# Side-chain preferences at a helical surface of Csm2

An arginine is the most distinctive residue of the site considered here on the CRISPR system Cms protein Csm2, combining a long hydrocarbon stem with a charged tip that can donate hydrogen bonds. The helical surface around it mixes leucines, methionines and aromatic rings with acids and bases. A 63-residue minibinder faces this surface with its second and third helices.

Target sequence: MSNGGLPKIVFWADEKAEMINPDLFSTVAEAWAKKIKEVGKIAKDKNKISQIRKFYDEVLLFSDRVKNEDQFKKMLPYLKMLNAKAAYADGRNHITKEFKDFIQDCVSLVNTKKDFDIFVKFFEAFMGFYRYYDELFDRRMRR

Starting binder sequence: MLSPEEAVRAEGLRMKNLGKPEEEAVMAAISVVDELYDEPGADYTSAEIRELYRIFFAVYDAN

A model of the two together, with the target as the first chain:
Amino acid sequence: MSNGGLPKIVFWADEKAEMINPDLFSTVAEAWAKKIKEVGKIAKDKNKISQIRKFYDEVLLFSDRVKNEDQFKKMLPYLKMLNAKAAYADGRNHITKEFKDFIQDCVSLVNTKKDFDIFVKFFEAFMGFYRYYDELFDRRMRR
Amino acid sequence: MLSPEEAVRAEGLRMKNLGKPEEEAVMAAISVVDELYDEPGADYTSAEIRELYRIFFAVYDAN
């Protein structure tokens, strides 16, 4: 019997060696994307891709504009405001706790520009799987 | 009343003219776009939002 639940989000397999978790952009990203889409459909169609993508587009904007560690340090408090935005969206019933937890877990791991660059790539992988499951579940539900 | 494009151009110019640093300009861009699409249930496309950010920074970055 496999263990249920979501895999732990860990960016580094070995941070000193700059080795990224080999499952991060695959197994981990897919598991979270599938779960977040599943619970959203059950909860009266929360976690719509438009709501999820708004968070991703903001992260991309930070990534596009922040070039170095000094800028990253200045940006970090504003990046952490994603936690407040997620809490607000959850309170307005647009997203579920699972997506709020996704944001909070990821943001909690971001302390350096290197961490942020991994977060951007992880979110990109997540969005790829999220689009796949969004299309898959729409086909099932429309039938 | 300003169109969404006019609103982001105005805010981008304001940030540029005030000499605001990058992180403040990013937050201003997010804020003006949020105000344009502030209804929580409103549908919007990623392409539309990204284009508004592009317009903001085209003005902010201009020499």

Every structure and outcome described here is computed rather than measured. Each candidate is made from the running best and compared with it, and its mutations are carried forward only if the prediction improves.

## The L61 patch and neighbouring R65

The first candidate carries F57K, in helix 3 of the binder, where the phenylalanine rests against target L61 and R65. Against the running best, predicted binding is weaker. The lysine still touches R65 but leaves L61, and the salt bridge from binder D61 to R65 disappears. Trading a nonpolar ring for a positive charge beside an arginine probably costs more than new contacts at binder Y37 and D38 repay.

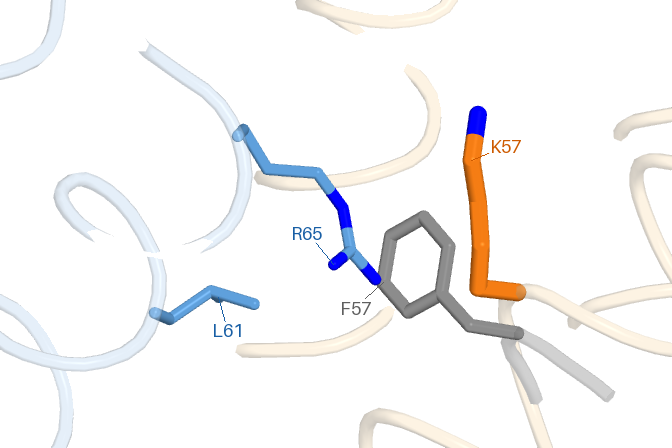
F57K beside target L61 and R65, with the old side chain in gray, the new one in orange and the target residues in blue. Here and below, any dashes link polar atoms that lie close in one sampled model; the discussion ignores those that don't recur across predictions.

In helix 2, I30S replaces an isoleucine that nestles among target E58, L61 and F62. The computed result is looser binding. Serine keeps the E58 contact and forms a hydrogen bond to target K85, but no longer reaches L61 or F62. Covering these hydrophobic residues appears to be worth more than the added polar bond.

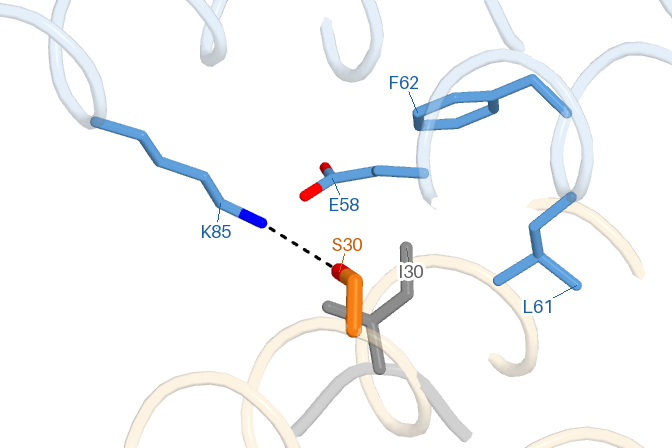
I30S with target E58, L61, F62 and K85.

E22A, also in helix 2, removes a glutamate that lies along target R65 and forms a salt bridge with it. When this mutation is introduced, the prediction is impaired binding. Alanine only grazes target R65 and M75, which suggests that the position needs enough length or polarity to engage the arginine.

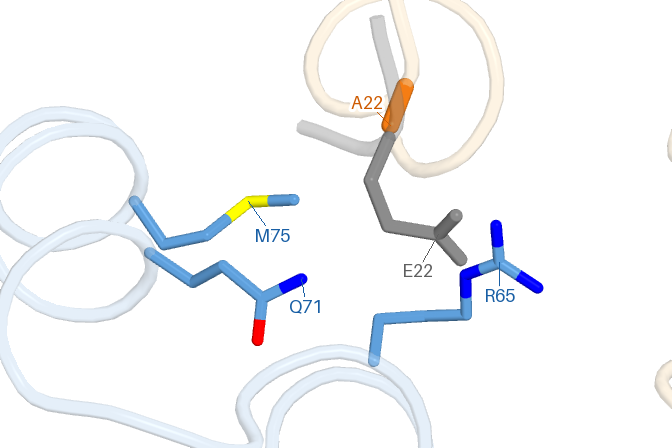
E22A with target R65, Q71 and M75.

## The loop between the binding helices

G41A and Y44F together alter the binder's loop, at positions that have no lasting contact with the target. The predicted affinity of this candidate comes out about even with the running best. A41 stays clear, F44 brushes target S50 and K54, and binder D38 gains a salt bridge to target R92, without evident net benefit.

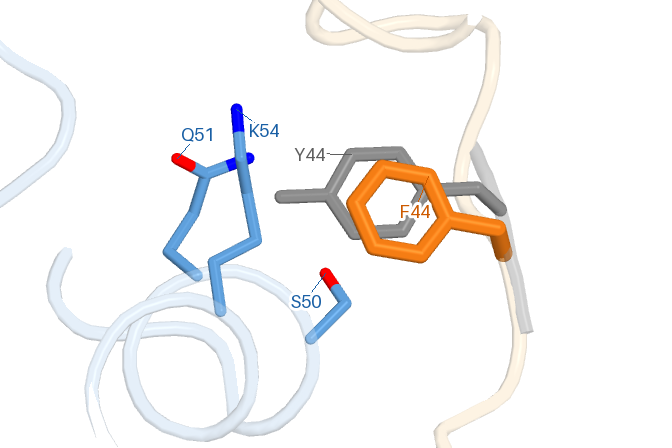
Y44F with target S50, Q51 and K54.

The next candidate combines P40L with Y44Q, again replacing loop residues that do not steadily engage the target. It is modelled to bind much as before. Neither new side chain finds a stable partner, so the loop seems tolerant at these positions. The starting design remains the running best.

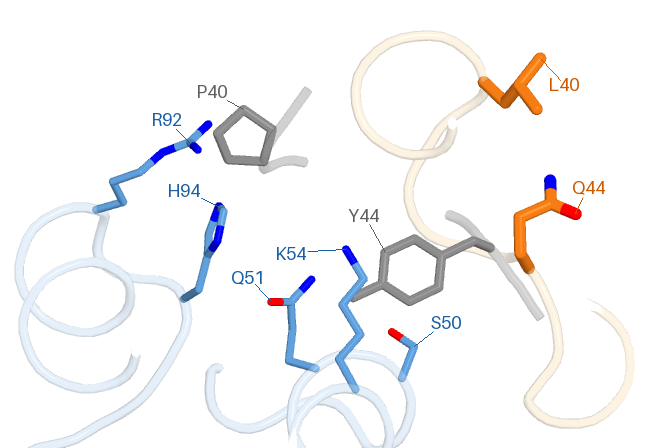
Y44Q and P40L with target S50, Q51, K54, R92 and H94.

## The helical face from R65 to D57

E22Q substitutes an amide for the binder carboxylate that pairs with target R65. In this candidate, predicted recognition of the target is better, and it becomes the running best. Glutamine still lies along R65, and in place of the salt bridge it forms hydrogen bonds to both the side chain and the backbone of the arginine. Read alongside E22A, this suggests that position 22 benefits from reach and hydrogen bonding, while the negative charge is dispensable.

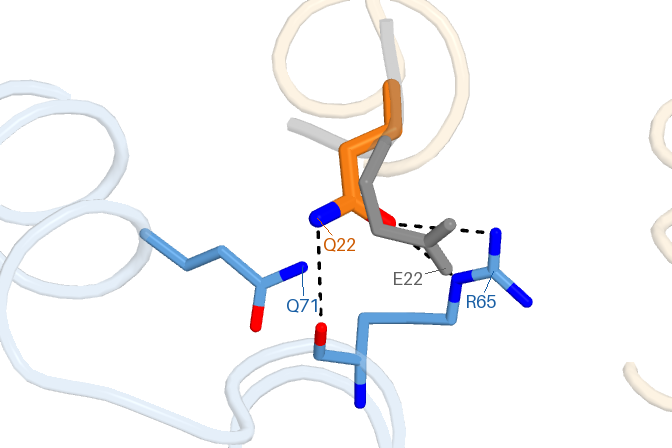
E22Q with target R65 and Q71.

On this background, Y53V replaces a helix 3 tyrosine that leans on target L61. Relative to the running best, predicted binding is far weaker. The binder can no longer be placed reliably on the target, so its new contacts are unknown. A short, branched valine plausibly leaves a gap over L61, and it may also suit the helix less well.

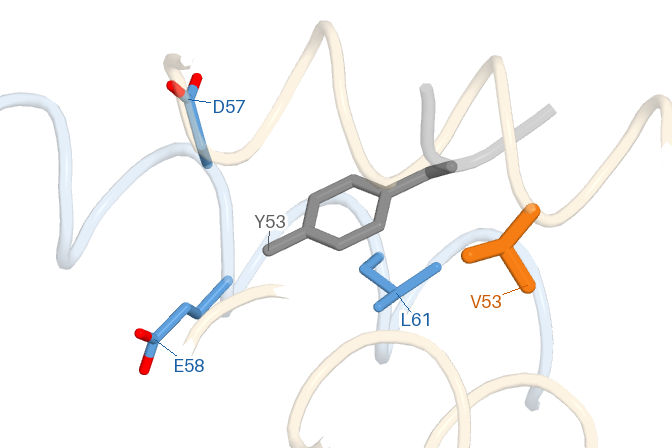
Y53V laid onto the earlier design's pose, with target D57, E58 and L61.

One helical turn earlier, I49V trims a carbon from a binder isoleucine that only skims target D57. Computed binding is essentially unaltered. Valine makes no persistent contact, binder Y44 settles against target K54 as binder D34 and Y37 cease to pack there, and binder V26 loses its contact with target M75. The trimmed carbon apparently contributes little, and the mutation is not kept.

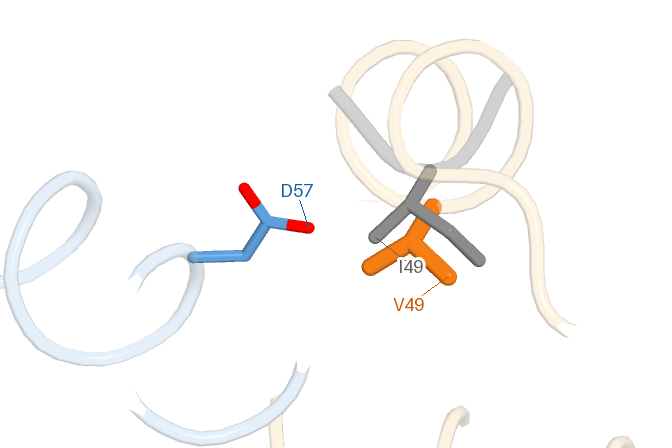
I49V with target D57.

## The charged region around K54 and D57

Y37R changes a helix 2 tyrosine that lies against target K54 and forms a hydrogen bond to target D57. With this mutation introduced, binding is predicted to improve, and the candidate becomes the running best. Arginine preserves the K54 contact and forms a salt bridge with D57. That pairing probably outweighs the lost packing of binder D34 on K54 and the lost backbone hydrogen bond from binder Y44 to target R53.

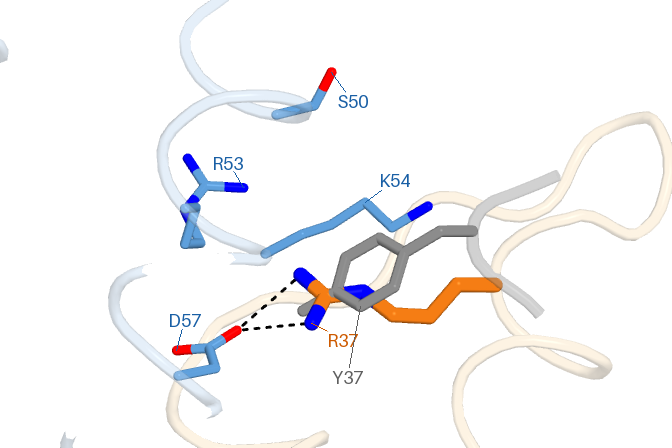
Y37R with target S50, R53, K54 and D57.

D34S and S46T are then made together. Binder D34, in helix 2, pairs with target K85 but sits near the like charge of target E58, while binder S46, in helix 3, forms a hydrogen bond to target D57. The candidate's predicted affinity comes out ahead, and both mutations are carried forward. S34 has no regular partner, T46 keeps the hydrogen bond and adds packing against D57, and the backbone of binder Y44 again bonds to target R53. Relief of repulsion, the extra methyl group or both could be responsible, since neither mutation is tested alone.

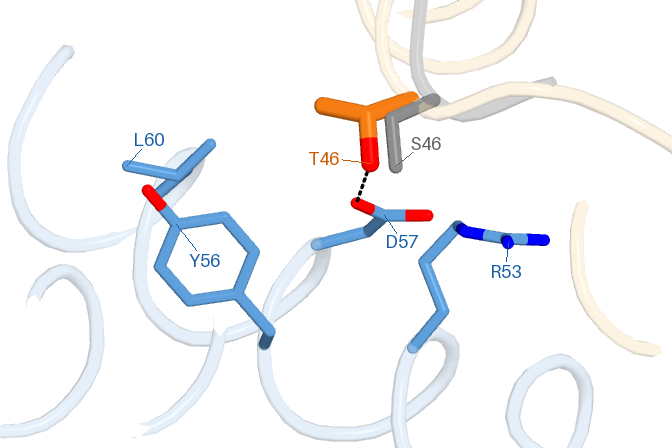
S46T with target R53, Y56, D57 and L60.

E23K and T46R place a positive charge on each binding helix. Binder E23 lies against target K74, M75 and Y78, and binder T46 engages target D57. The pair is predicted to make the binder bind far worse, and no trustworthy arrangement of the complex emerges. Lysine might be repelled by K74, or arginine might crowd the space that threonine fills, but the two effects cannot be separated.

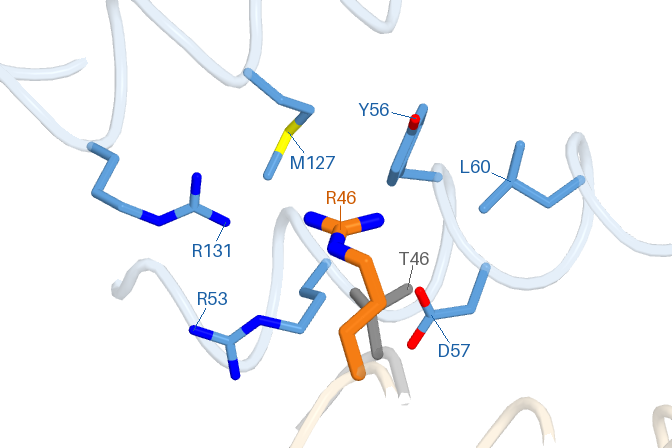
T46R laid onto the earlier design's pose, with target residues including R53, Y56, D57 and L60.

## The margins of the interface

Near the end of helix 3, D61Y replaces the binder aspartate that forms a salt bridge with target R65. Modelled recognition of the target is poorer. Tyrosine makes only glancing contact with R65, and binder Q22 no longer packs against the arginine. The aspartate may therefore both attract R65 and hold it where other binder residues can reach it.

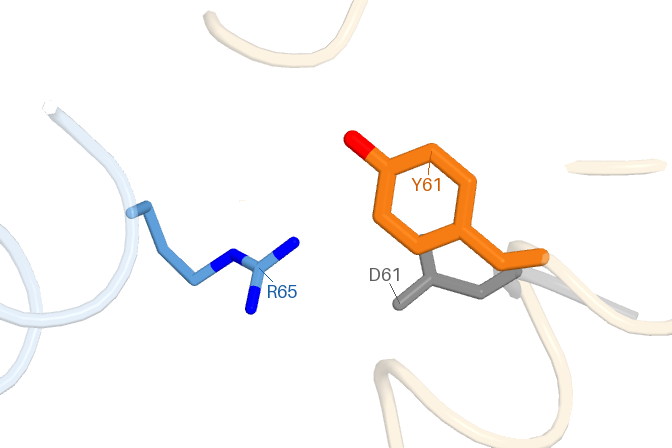
D61Y with target R65.

D43Y changes a loop aspartate that scarcely reaches target R53. Compared with the running best, predicted binding is about equivalent. The tyrosine is just as peripheral, which probably explains the tolerance. Binder Q22 gains contact with target M75 and binder T46 a hydrogen bond to R53, but neither brings a discernible advantage.

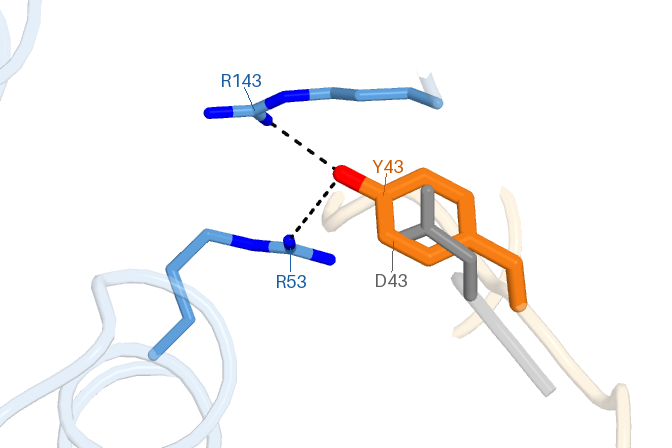
D43Y with target R53 and R143.

E23S shortens the helix 2 glutamate that touches target K74, M75 and Y78. It comes with R50Q, at a helix 3 arginine that rests on target L60 and pairs with target D64. Computed binding is practically unchanged, and neither mutation is kept. S23 retains M75 and Y78, while Q50 retains L60 and exchanges the salt bridge for a hydrogen bond to the backbone of target D57. Neither original charge seems essential, although opposing effects could cancel.

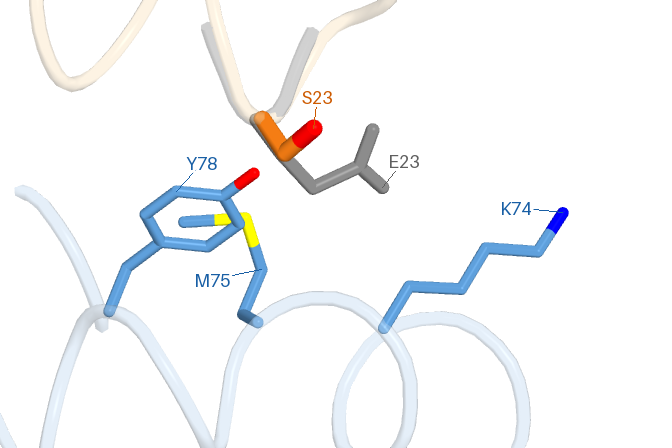
E23S with target K74, M75 and Y78.

## Helix 3 and the adjoining loop

I49K replaces a binder isoleucine that, in the present running best, packs against target D57. On introducing it, the prediction is a large impairment of binding. Lysine keeps that contact and adds a salt bridge to D57, yet binder I30 loses target F62 and binder R37 draws away from target R53 and K54. Because valine was tolerated here earlier, the likely difficulty is the long, charged side chain, which may compete with R37 for D57 and unsettle the interface.

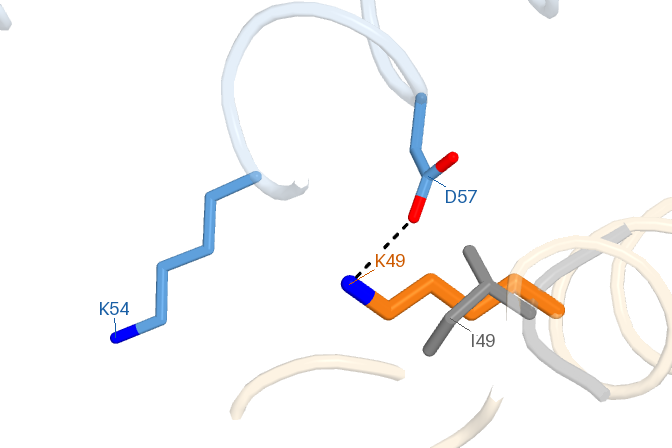
I49K with target K54 and D57.

Y44P alters the loop residue whose backbone bonds to target R53, and the accompanying D61V removes the binder's salt bridge to target R65. Predicted affinity falls behind that of the running best. Each new residue retains only a faint contact with its arginine, although binder D43 gains a salt bridge to R53. The result agrees with D61Y in suggesting a role for the aspartate. Proline may contribute too, since it constrains the backbone as the earlier phenylalanine and glutamine do not.

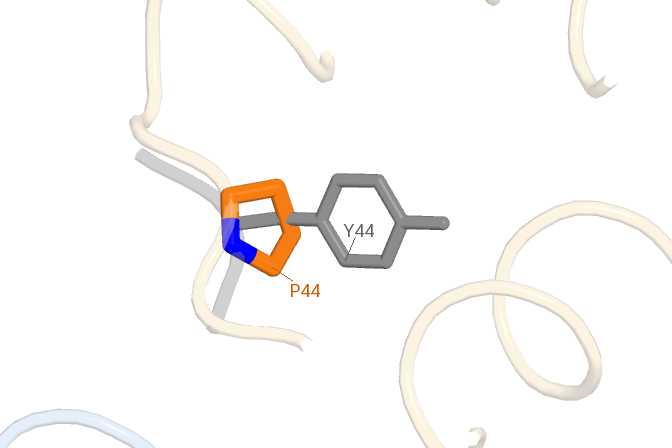
Y44P, with no target residue near enough to be drawn.

## The assembled interface

The best design overall carries E22Q, D34S, Y37R and S46T. It is predicted to bind far better than the starting design, and its interface is modelled with confidence.

Final binder sequence: MLSPEEAVRAEGLRMKNLGKPQEEAVMAAISVVSELRDEPGADYTTAEIRELYRIFFAVYDAN

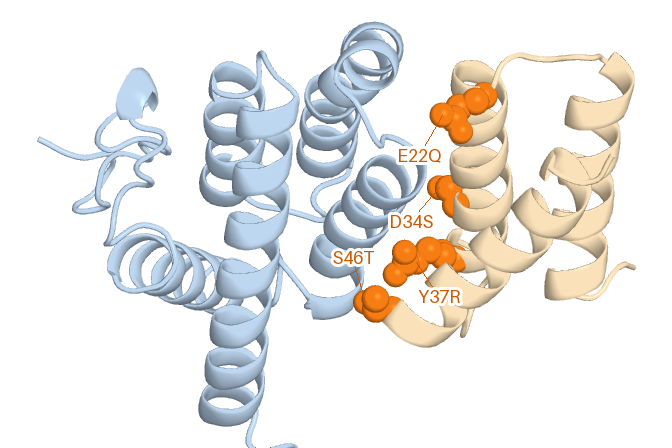
The final complex, with the target in pale blue, the binder in pale orange and the side chains that differ from the start as orange spheres.

The predictions favor a hydrophobic centre in which binder V26, I30, Y53 and F57 cover target L61, with V26 and I30 extending to target F62. Large nonpolar or aromatic side chains are preferred at positions 30, 53 and 57. Binder M27 adds contact with target Y78 and M81, although neither it nor V26 is tested by mutation.

Polar partners flank this centre. Target R65 is best served by glutamine at binder position 22 and aspartate at 61. Target D57 is best served by arginine at 37, and threonine at 46 is favored in combination with serine at 34. Loop positions 40, 41, 43 and 44 tolerate several substitutions without predicted gain, as do 23 and 50 when changed together to neutral polar residues.

The predictions disfavor shrinking the central side chains, removing the acid at 61, placing lysine at 49 or 57, and adding positive charges at 23 and 46 together. A new hydrogen bond or salt bridge appears to help only when the hydrophobic packing at the centre survives.